# Reviewing a minibinder against an Acinetobacter rudis DUF3168 protein

The binder covered a surface formed by a target helix and the strands and loops beside it, where hydrophobic side chains lay among charged and polar ones. The target was a DUF3168 domain-containing protein from Acinetobacter rudis, possibly a single domain of it, and the 77-residue binder met it with two helices.

Target sequence: MTVLPIFKMIRTNADLLKIFGDRIYDSEAPLETKAPYIVWQIVSGTPYRGIDCAGDTDNLMFQVMIYDTNQLKAMQLREQVRQVLENDCIINNSQINLKDPVTKLHGRGFDANWILER

Starting binder: NSSDDDDEELEDVFENFKDAVKMFFDRMRRFGRRARRRGMSRRAVRRRARQIFRQFLNYIRELLEVLQEILRRAAAQ

Modelled complex:
Amino acid sequence: MTVLPIFKMIRTNADLLKIFGDRIYDSEAPLETKAPYIVWQIVSGTPYRGIDCAGDTDNLMFQVMIYDTNQLKAMQLREQVRQVLENDCIINNSQINLKDPVTKLHGRGFDANWILER
Amino acid sequence: NSSDDDDEELEDVFENFKDAVKMFFDRMRRFGRRARRRGMSRRAVRRRARQIFRQFLNYIRELLEVLQEILRRAAAQ
Repeated sequence: MTVLPIFKMIRTNADLLKIFGDRIYDSEAPLETKAPYIVWQIVSGTPYRGIDCAGDTDNLMFQVMIYDTNQLKAMQLREQVRQVLENDCIINNSQINLKDPVTKLHGRGFDANWILER
Repeated sequence: NSSDDDDEELEDVFENFKDAVKMFFDRMRRFGRRARRRGMSRRAVRRRARQIFRQFLNYIRELLEVLQEILRRAAAQ
């Protein structure tokens, strides 16, 4: 199982912890989760665990989405999360914008690459 | 009142512009400290600074699209 420290990285930032609490989900948030919340998912990559070769590194591509009732707030929160994660990730310049037709929430997100060593 | 709602939306957009500028300078300042601490090459520093600036410009473009939407709605009333 590939483990990305996204949950921990977000929660160790005091501002993000205050905003999101435990509402940081792998792949899917429960229905009726209170906004704002974060959903992240692995898009591609080779898991690090179980491979122990010299020079071995994993390049994991993942997506982070922030959902909120206000599109301007979702946009701002996306940038705050991006800045926290970019200390340890290679963040792509992608901007993902959508509105969920079921929850009616605005989704704002980005793609990133995580390079795992050793 | 439709006019009051438009004024509130405009104020929100301008607050977002202000916050974006503050976030950009804070981000550049933190990056500058990190780059010096890590001894990054001149080329690497320039590349990362360009990325940070480009992300800021992309965010500004998004805000302008929201502003255009607000103004378009106000003109149709």

Every structure and effect on binding described here was computed, not measured. Each design was made from, and compared with, the best so far, called the reference. All mutations were in the binder.

## R54->L, E62->K

Both sat in helix 2. R54 grazed target N93, while E62 packed against target M75 and Q95, formed a salt bridge with R78 and hydrogen-bonded to Q95 and N97. Predicted affinity fell sharply. No reliable pose emerged, plausibly because lysine put a positive charge beside target R78, though R54->L may have contributed.

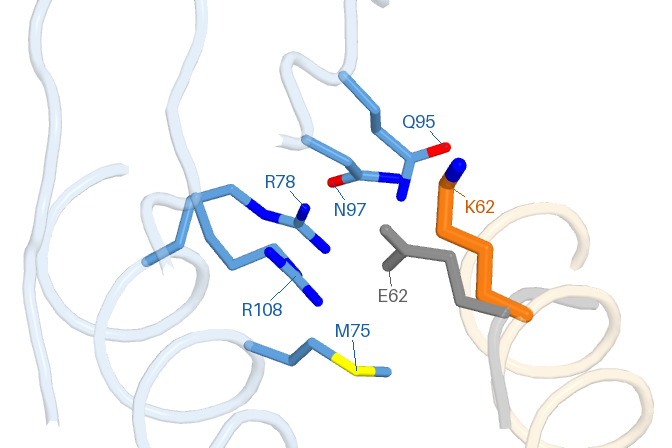
E62->K, laid onto the earlier pose, is shown near target M75, R78 and Q95, with the old side chain gray, the new orange and target residues blue. Here and below, any dashes link polar atoms that lie close in one sampled model; a bond that most other predictions lack is treated as absent in the text.

## D12->R, I52->R, N58->D

D12, in helix 1, brushed target L72. In helix 2, I52 had no lasting contact and N58 lightly touched target N93 and Q95. The predicted effect was positive, and this became the reference. R12 packed on target L72 and K73 despite the like charge, D58 made a backbone hydrogen bond with target Q95, and R52 stayed unengaged. The new contacts may have helped, but no mutation was isolated.

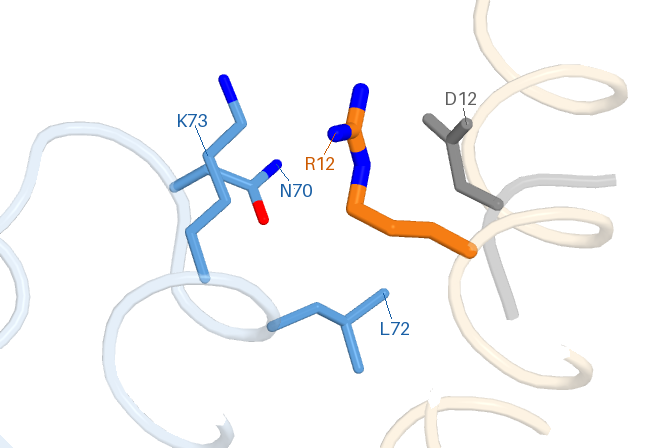
D12->R is shown with target N70, L72 and K73.

## Q55->N

Q55, in helix 2, only skimmed target R82 and I91 in the reference. Shortening it was expected to help, and N55 was kept. The pose shifted: N55 packed on both residues and hydrogen-bonded to target E86, whose backbone bonded to binder R52. The shorter amide probably allowed a closer fit, outweighing binder R27's lost salt bridge to E86.

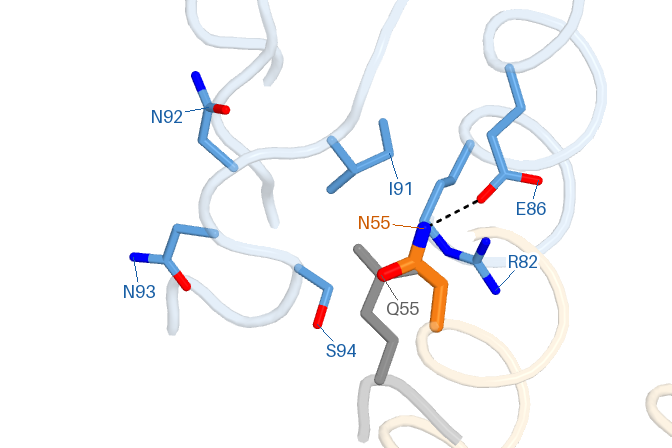
Q55->N is shown with target R82, E86 and I91.

## R12->K, M23->E, F56->S

In helix 1, R12 packed on target N70 and L72, and M23 on target E79, Q80 and Q83. F56, in helix 2, grazed target E79 and R82. The predicted effect was strongly negative. All three replacements made only glancing contact. Lost packing was a likely cause, perhaps compounded by placing E23 near acidic target E79.

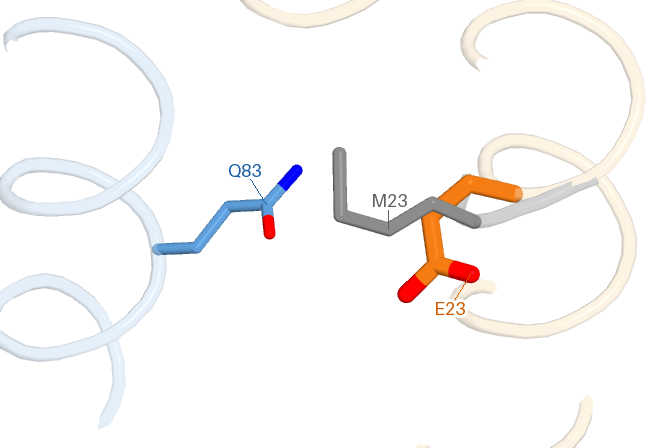
M23->E is shown with target Q83, the old binder laid onto the new pose.

## F24->I, D58->E, L63->F

F24, in helix 1, brushed target Q83. In helix 2, D58 hydrogen-bonded to target S94 and Q95, and L63 rested on target M75. Predicted affinity dropped steeply, and the model found no convincing pose. The longer acid or the bulkier ring may have spoiled a close fit.

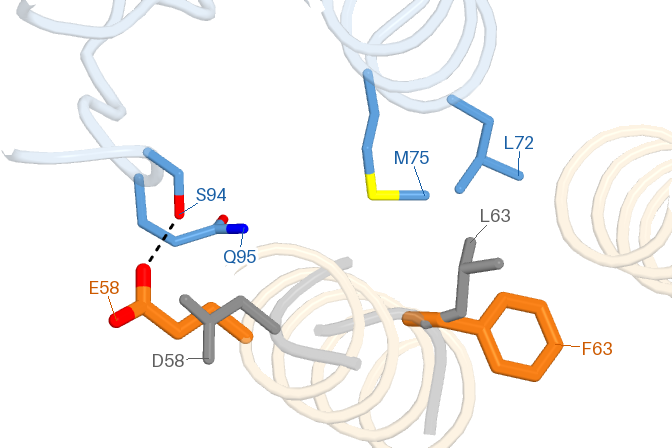
D58->E and L63->F are shown with target L72, M75, S94 and Q95.

## R12->Y, N55->H, V66->T

R12 lay against target N70 and L72, N55 bonded to target E86, and V66, in helix 2, packed on target M75. These mutations were expected to hurt. Y12 packed on target L72 and K73, H55 bonded to the target I91 backbone instead of E86, and T66 moved to target L72. Giving up the E86 bond and hydrophobic contact with M75 may have been costly.

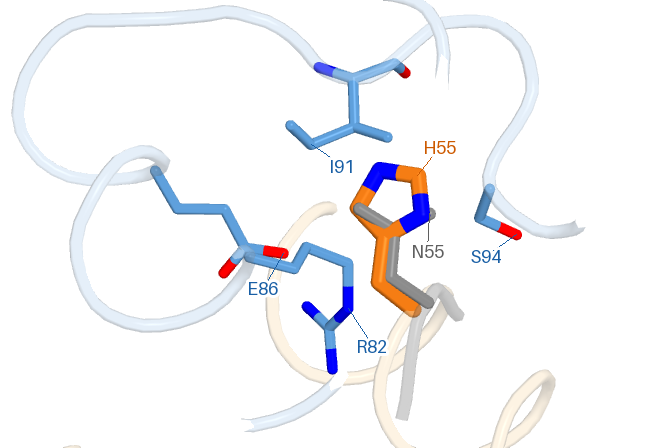
N55->H is shown with target R82, E86, I91 and S94.

## R12->Y, V13->I, M23->I

In helix 1, R12 and V13 both touched target L72, while M23 spanned target E79, Q80 and Q83. Predicted affinity fell. Y12 and I13 still packed on L72, but I23 scarcely reached Q83, perhaps lacking methionine's length. As in the other Y12 design, binder N16 lost its bond to the target L72 backbone.

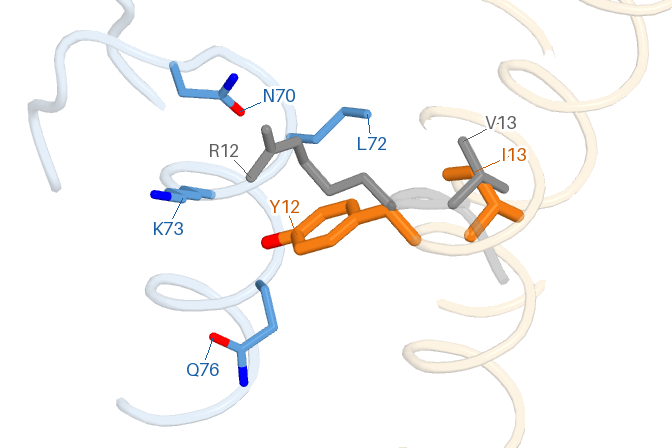
R12->Y and V13->I are shown with target N70, L72, K73 and Q76.

## F24->Y, M40->L, D58->Y

F24 grazed target Q83, the loop residue M40 made no regular contact, and D58 bonded to target S94 and Q95. A large negative effect was predicted. Y58 kept the backbone bond to Q95 but traded S94 for target N93, and binder E62 lost target N97. Contacts at the other mutated positions were unchanged, suggesting that the ring suited this loop poorly.

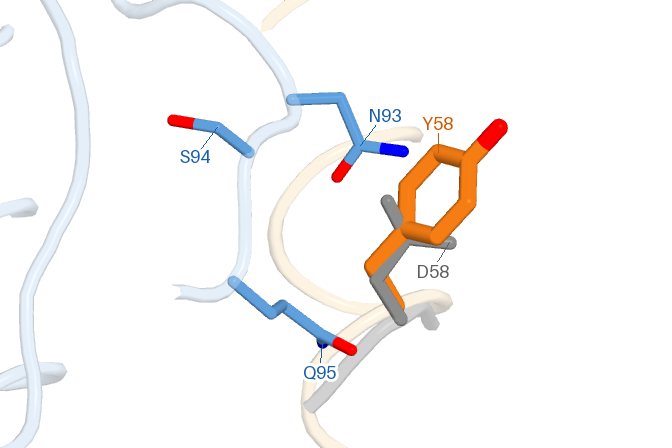
D58->Y is shown with target N93, S94 and Q95.

## R27->Y, R38->Y, E62->F

In helix 1, R27 packed on target Q83 and V84, and R38 skimmed target D88, E117 and R118. E62 paired with target R78. The set was expected to hurt badly. No dependable pose remained; phenylalanine could not have replaced the salt bridge, although both arginines also changed.

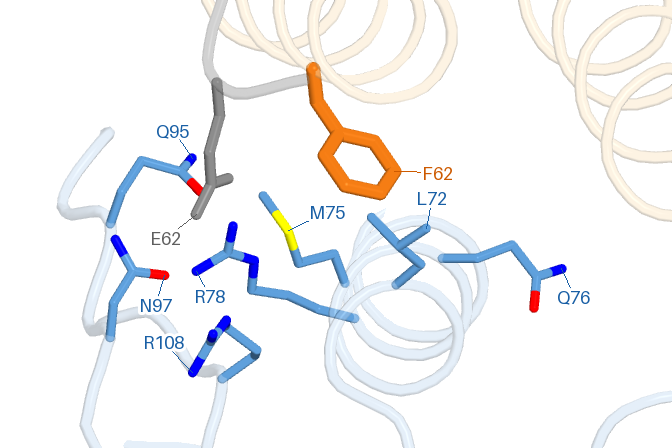
E62->F is shown with target M75, R78, Q95 and N97.

## E69->Q

E69, in helix 2, had no persistent target contact. Predicted affinity was essentially unchanged, so the reference stayed. Q69 was equally unengaged, suggesting that this charge mattered little, although binder R34 lost contact with target N87.

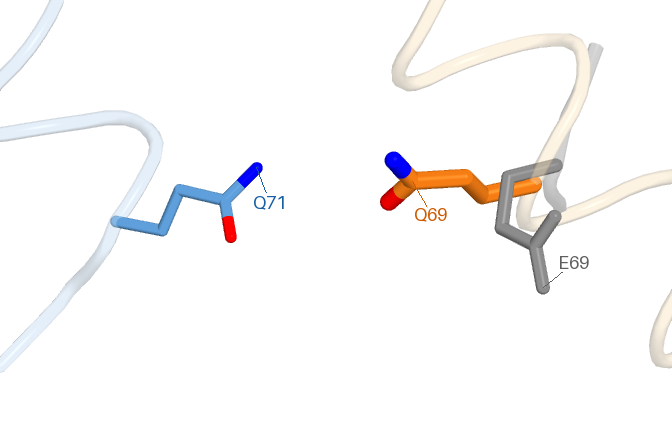
E69->Q is shown with target Q71.

## Q51->M

Q51, in helix 2, lightly touched target I90. The predicted effect was neutral, and the mutation was not kept. M51 packed on I90, but extra hydrophobic contact there apparently offered little.

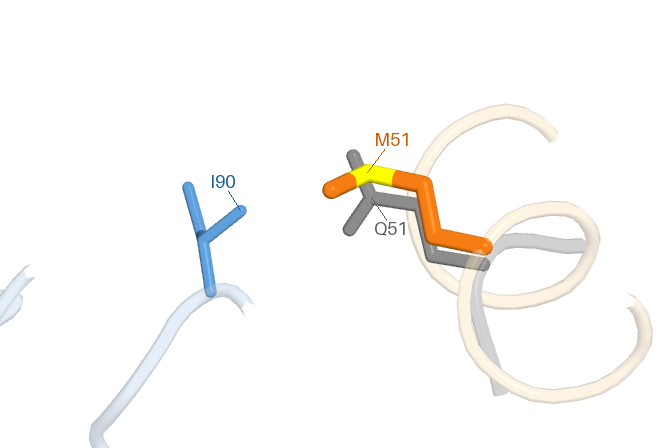
Q51->M is shown with target I90.

## F56->Y, Y59->K, E62->I

Along helix 2, F56 brushed target E79 and R82, Y59 packed on target M75 and E79, and E62 paired with target R78. Predicted affinity plunged. The binder had no credible placement, possibly because it lost both the aromatic cover over M75 and the salt bridge.

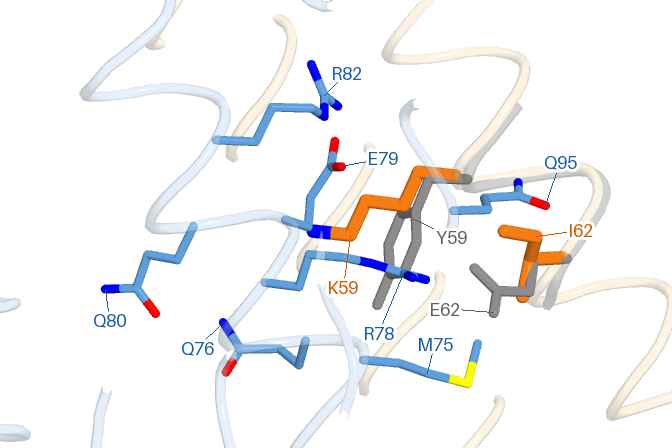
E62->I and Y59->K, laid onto the earlier pose, are shown with target M75, R78 and E79.

## Q51->K

Q51 had only its slight contact with target I90. Lysine was expected to hurt. K51 hydrogen-bonded to the target I91 backbone, while binder M23 lost its packing on target E79. These contacts did not clearly explain the decline.

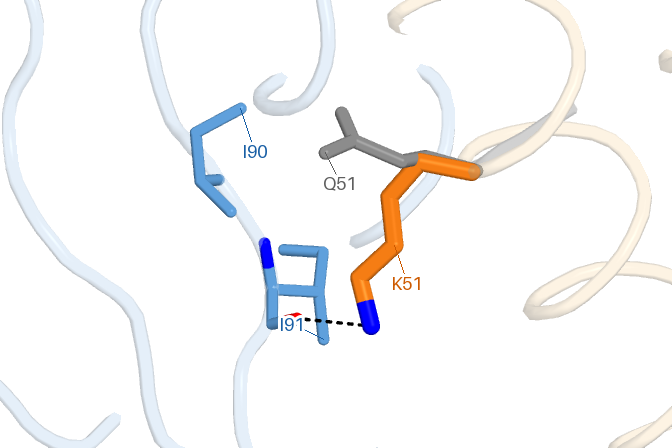
Q51->K is shown with target I90 and I91.

## V13->L, N16->T, V66->F

V13 packed on target L72, N16 in helix 1 touched target Q76 and bonded to the L72 backbone, and V66 lay on target M75. Predicted affinity rose, making this the reference. F66 covered target Q71, L72 and M75, T16 hydrogen-bonded to Q76, and L13 only grazed L72. Binder E62 also gained a salt bridge with target R108. The ring plausibly filled the hydrophobic patch better, though it was not tested alone.

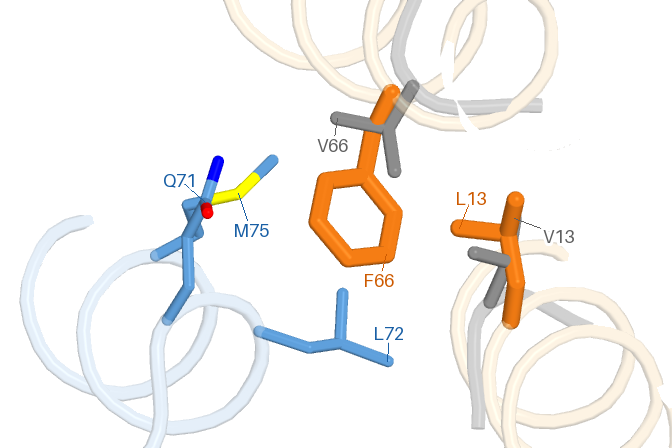
V66->F and V13->L are shown with target Q71, L72 and M75.

## R34->M, R38->K, R48->L

In helix 1, R34 packed on target N87 and R38 skimmed target N87 and D88. R48, in helix 2, brushed target I90 and I115. The predicted effect was very negative. None of the replacements held a contact, and binder R52 and N55 lost some packing. These peripheral arginines may together have steadied the pose.

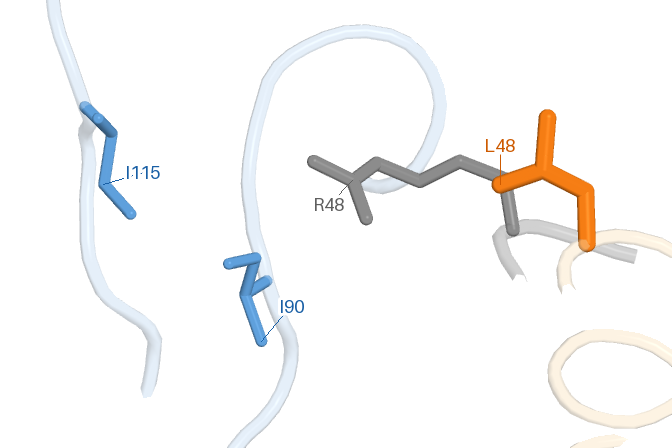
R48->L is shown with target I90 and I115.

## R34->K, E62->L, F66->L

R34 touched target N87, E62 bridged target R78 and R108, and F66 covered target Q71, L72 and M75. Predicted affinity suffered greatly, with no trustworthy pose. Leucines would have left both target arginines without their acidic partner and shrunk the hydrophobic cover.

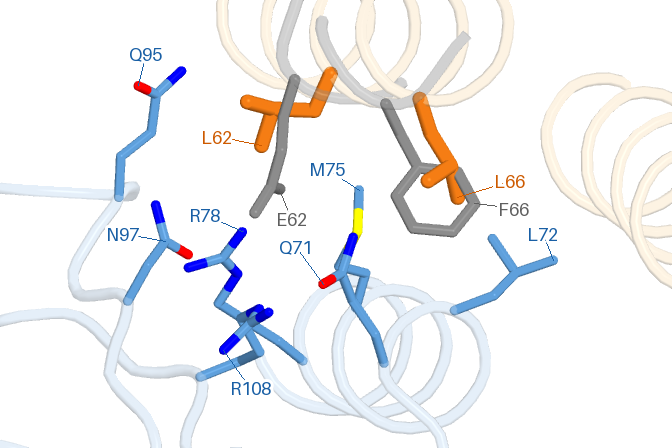
E62->L and F66->L are shown with target L72, M75, R78 and R108.

## R52->H, E62->R

R52 by now formed a salt bridge with target E86 and hydrogen-bonded to target N87, while E62 paired with target R78 and R108. The pair was expected to hurt severely. The pose became uncertain, probably because R62 faced like charges and histidine lacked arginine's reach and dependable charge.

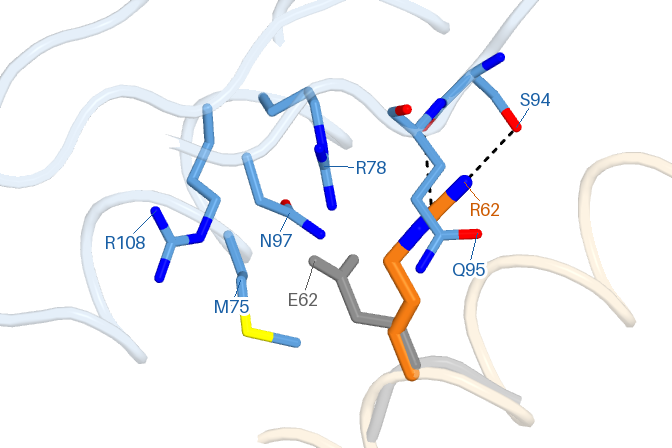
E62->R is shown with target M75, R78 and R108.

## F56->R, Y59->S

F56 grazed target E79 and R82, and Y59 packed on target M75 and E79. The predicted effect was heavily negative. No reliable pose formed even with E62 intact, suggesting that at least one of these rings supported the interface or the binder's fold.

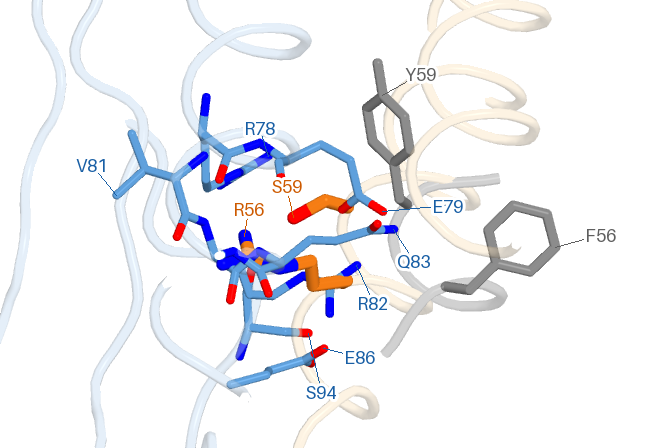
Y59->S and F56->R, laid onto the earlier pose, are shown with target R78, E79 and R82.

## L13->V, Q51->N

L13 brushed target L72, and Q51 brushed target I90. Predicted affinity rose, and both mutations were kept. The restored V13 remained marginal, while N51 and binder R54 hydrogen-bonded to the target I91 backbone. Lysine at 51 had bonded there too without benefit, so any advantage may have come from asparagine's short, neutral side chain.

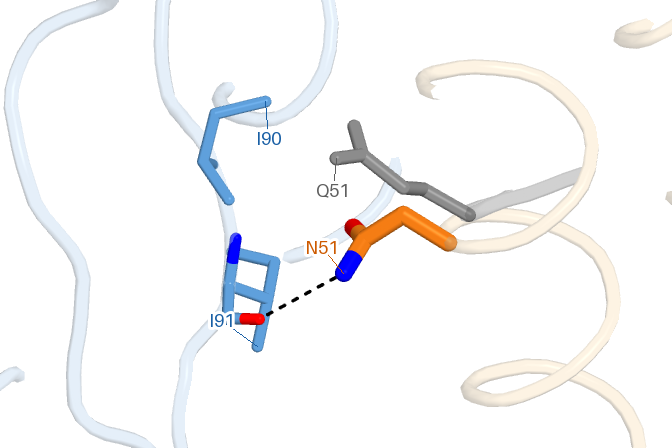
Q51->N is shown with target I90 and I91.

## What the predictions favored

That last design was the best overall, with a confidently modelled interface and predicted binding far better than at the start. It carried D12->R, N16->T, Q51->N, I52->R, Q55->N, N58->D and V66->F.

Final binder: NSSDDDDEELERVFETFKDAVKMFFDRMRRFGRRARRRGMSRRAVRRRARNRFRNFLDYIRELLEFLQEILRRAAAQ

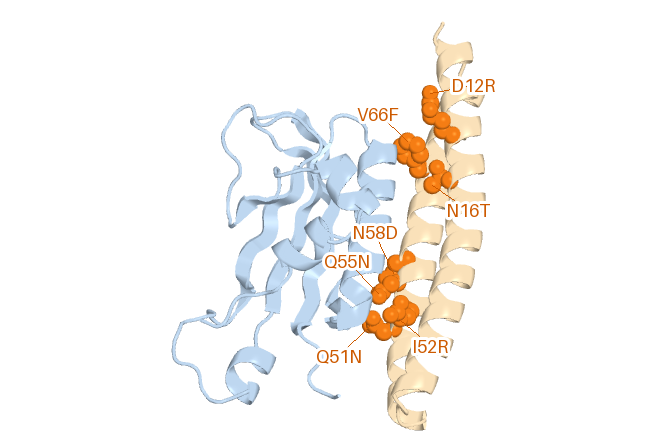
The final complex is shown with the target pale blue, the binder pale orange and side chains differing from the start as orange spheres.

Helix 2 carried most of the interface. The predictions favored glutamate at binder position 62, facing target R78 and R108. Every design that replaced it lost a reliable pose, though each had other mutations too. Beside it, they favored hydrophobic cover of target L72 and M75, supplied by aromatic Y59 and F66 and aliphatic L63.

Toward target E86, I91, S94 and Q95, short polar side chains did best: binder N51, N55 and D58, with N55 the only gain isolated by a single mutation. Binder R52 complemented target E86. From helix 1, T16 bonded to target Q76, and R27 and R34 reached target Q83 and N87.

The predictions argued against lysine at binder position 51 and, less directly, against basic or hydrophobic residues at 62, larger side chains at 55 and 58, replacing M23 or Y59, and stripping away the peripheral arginines together.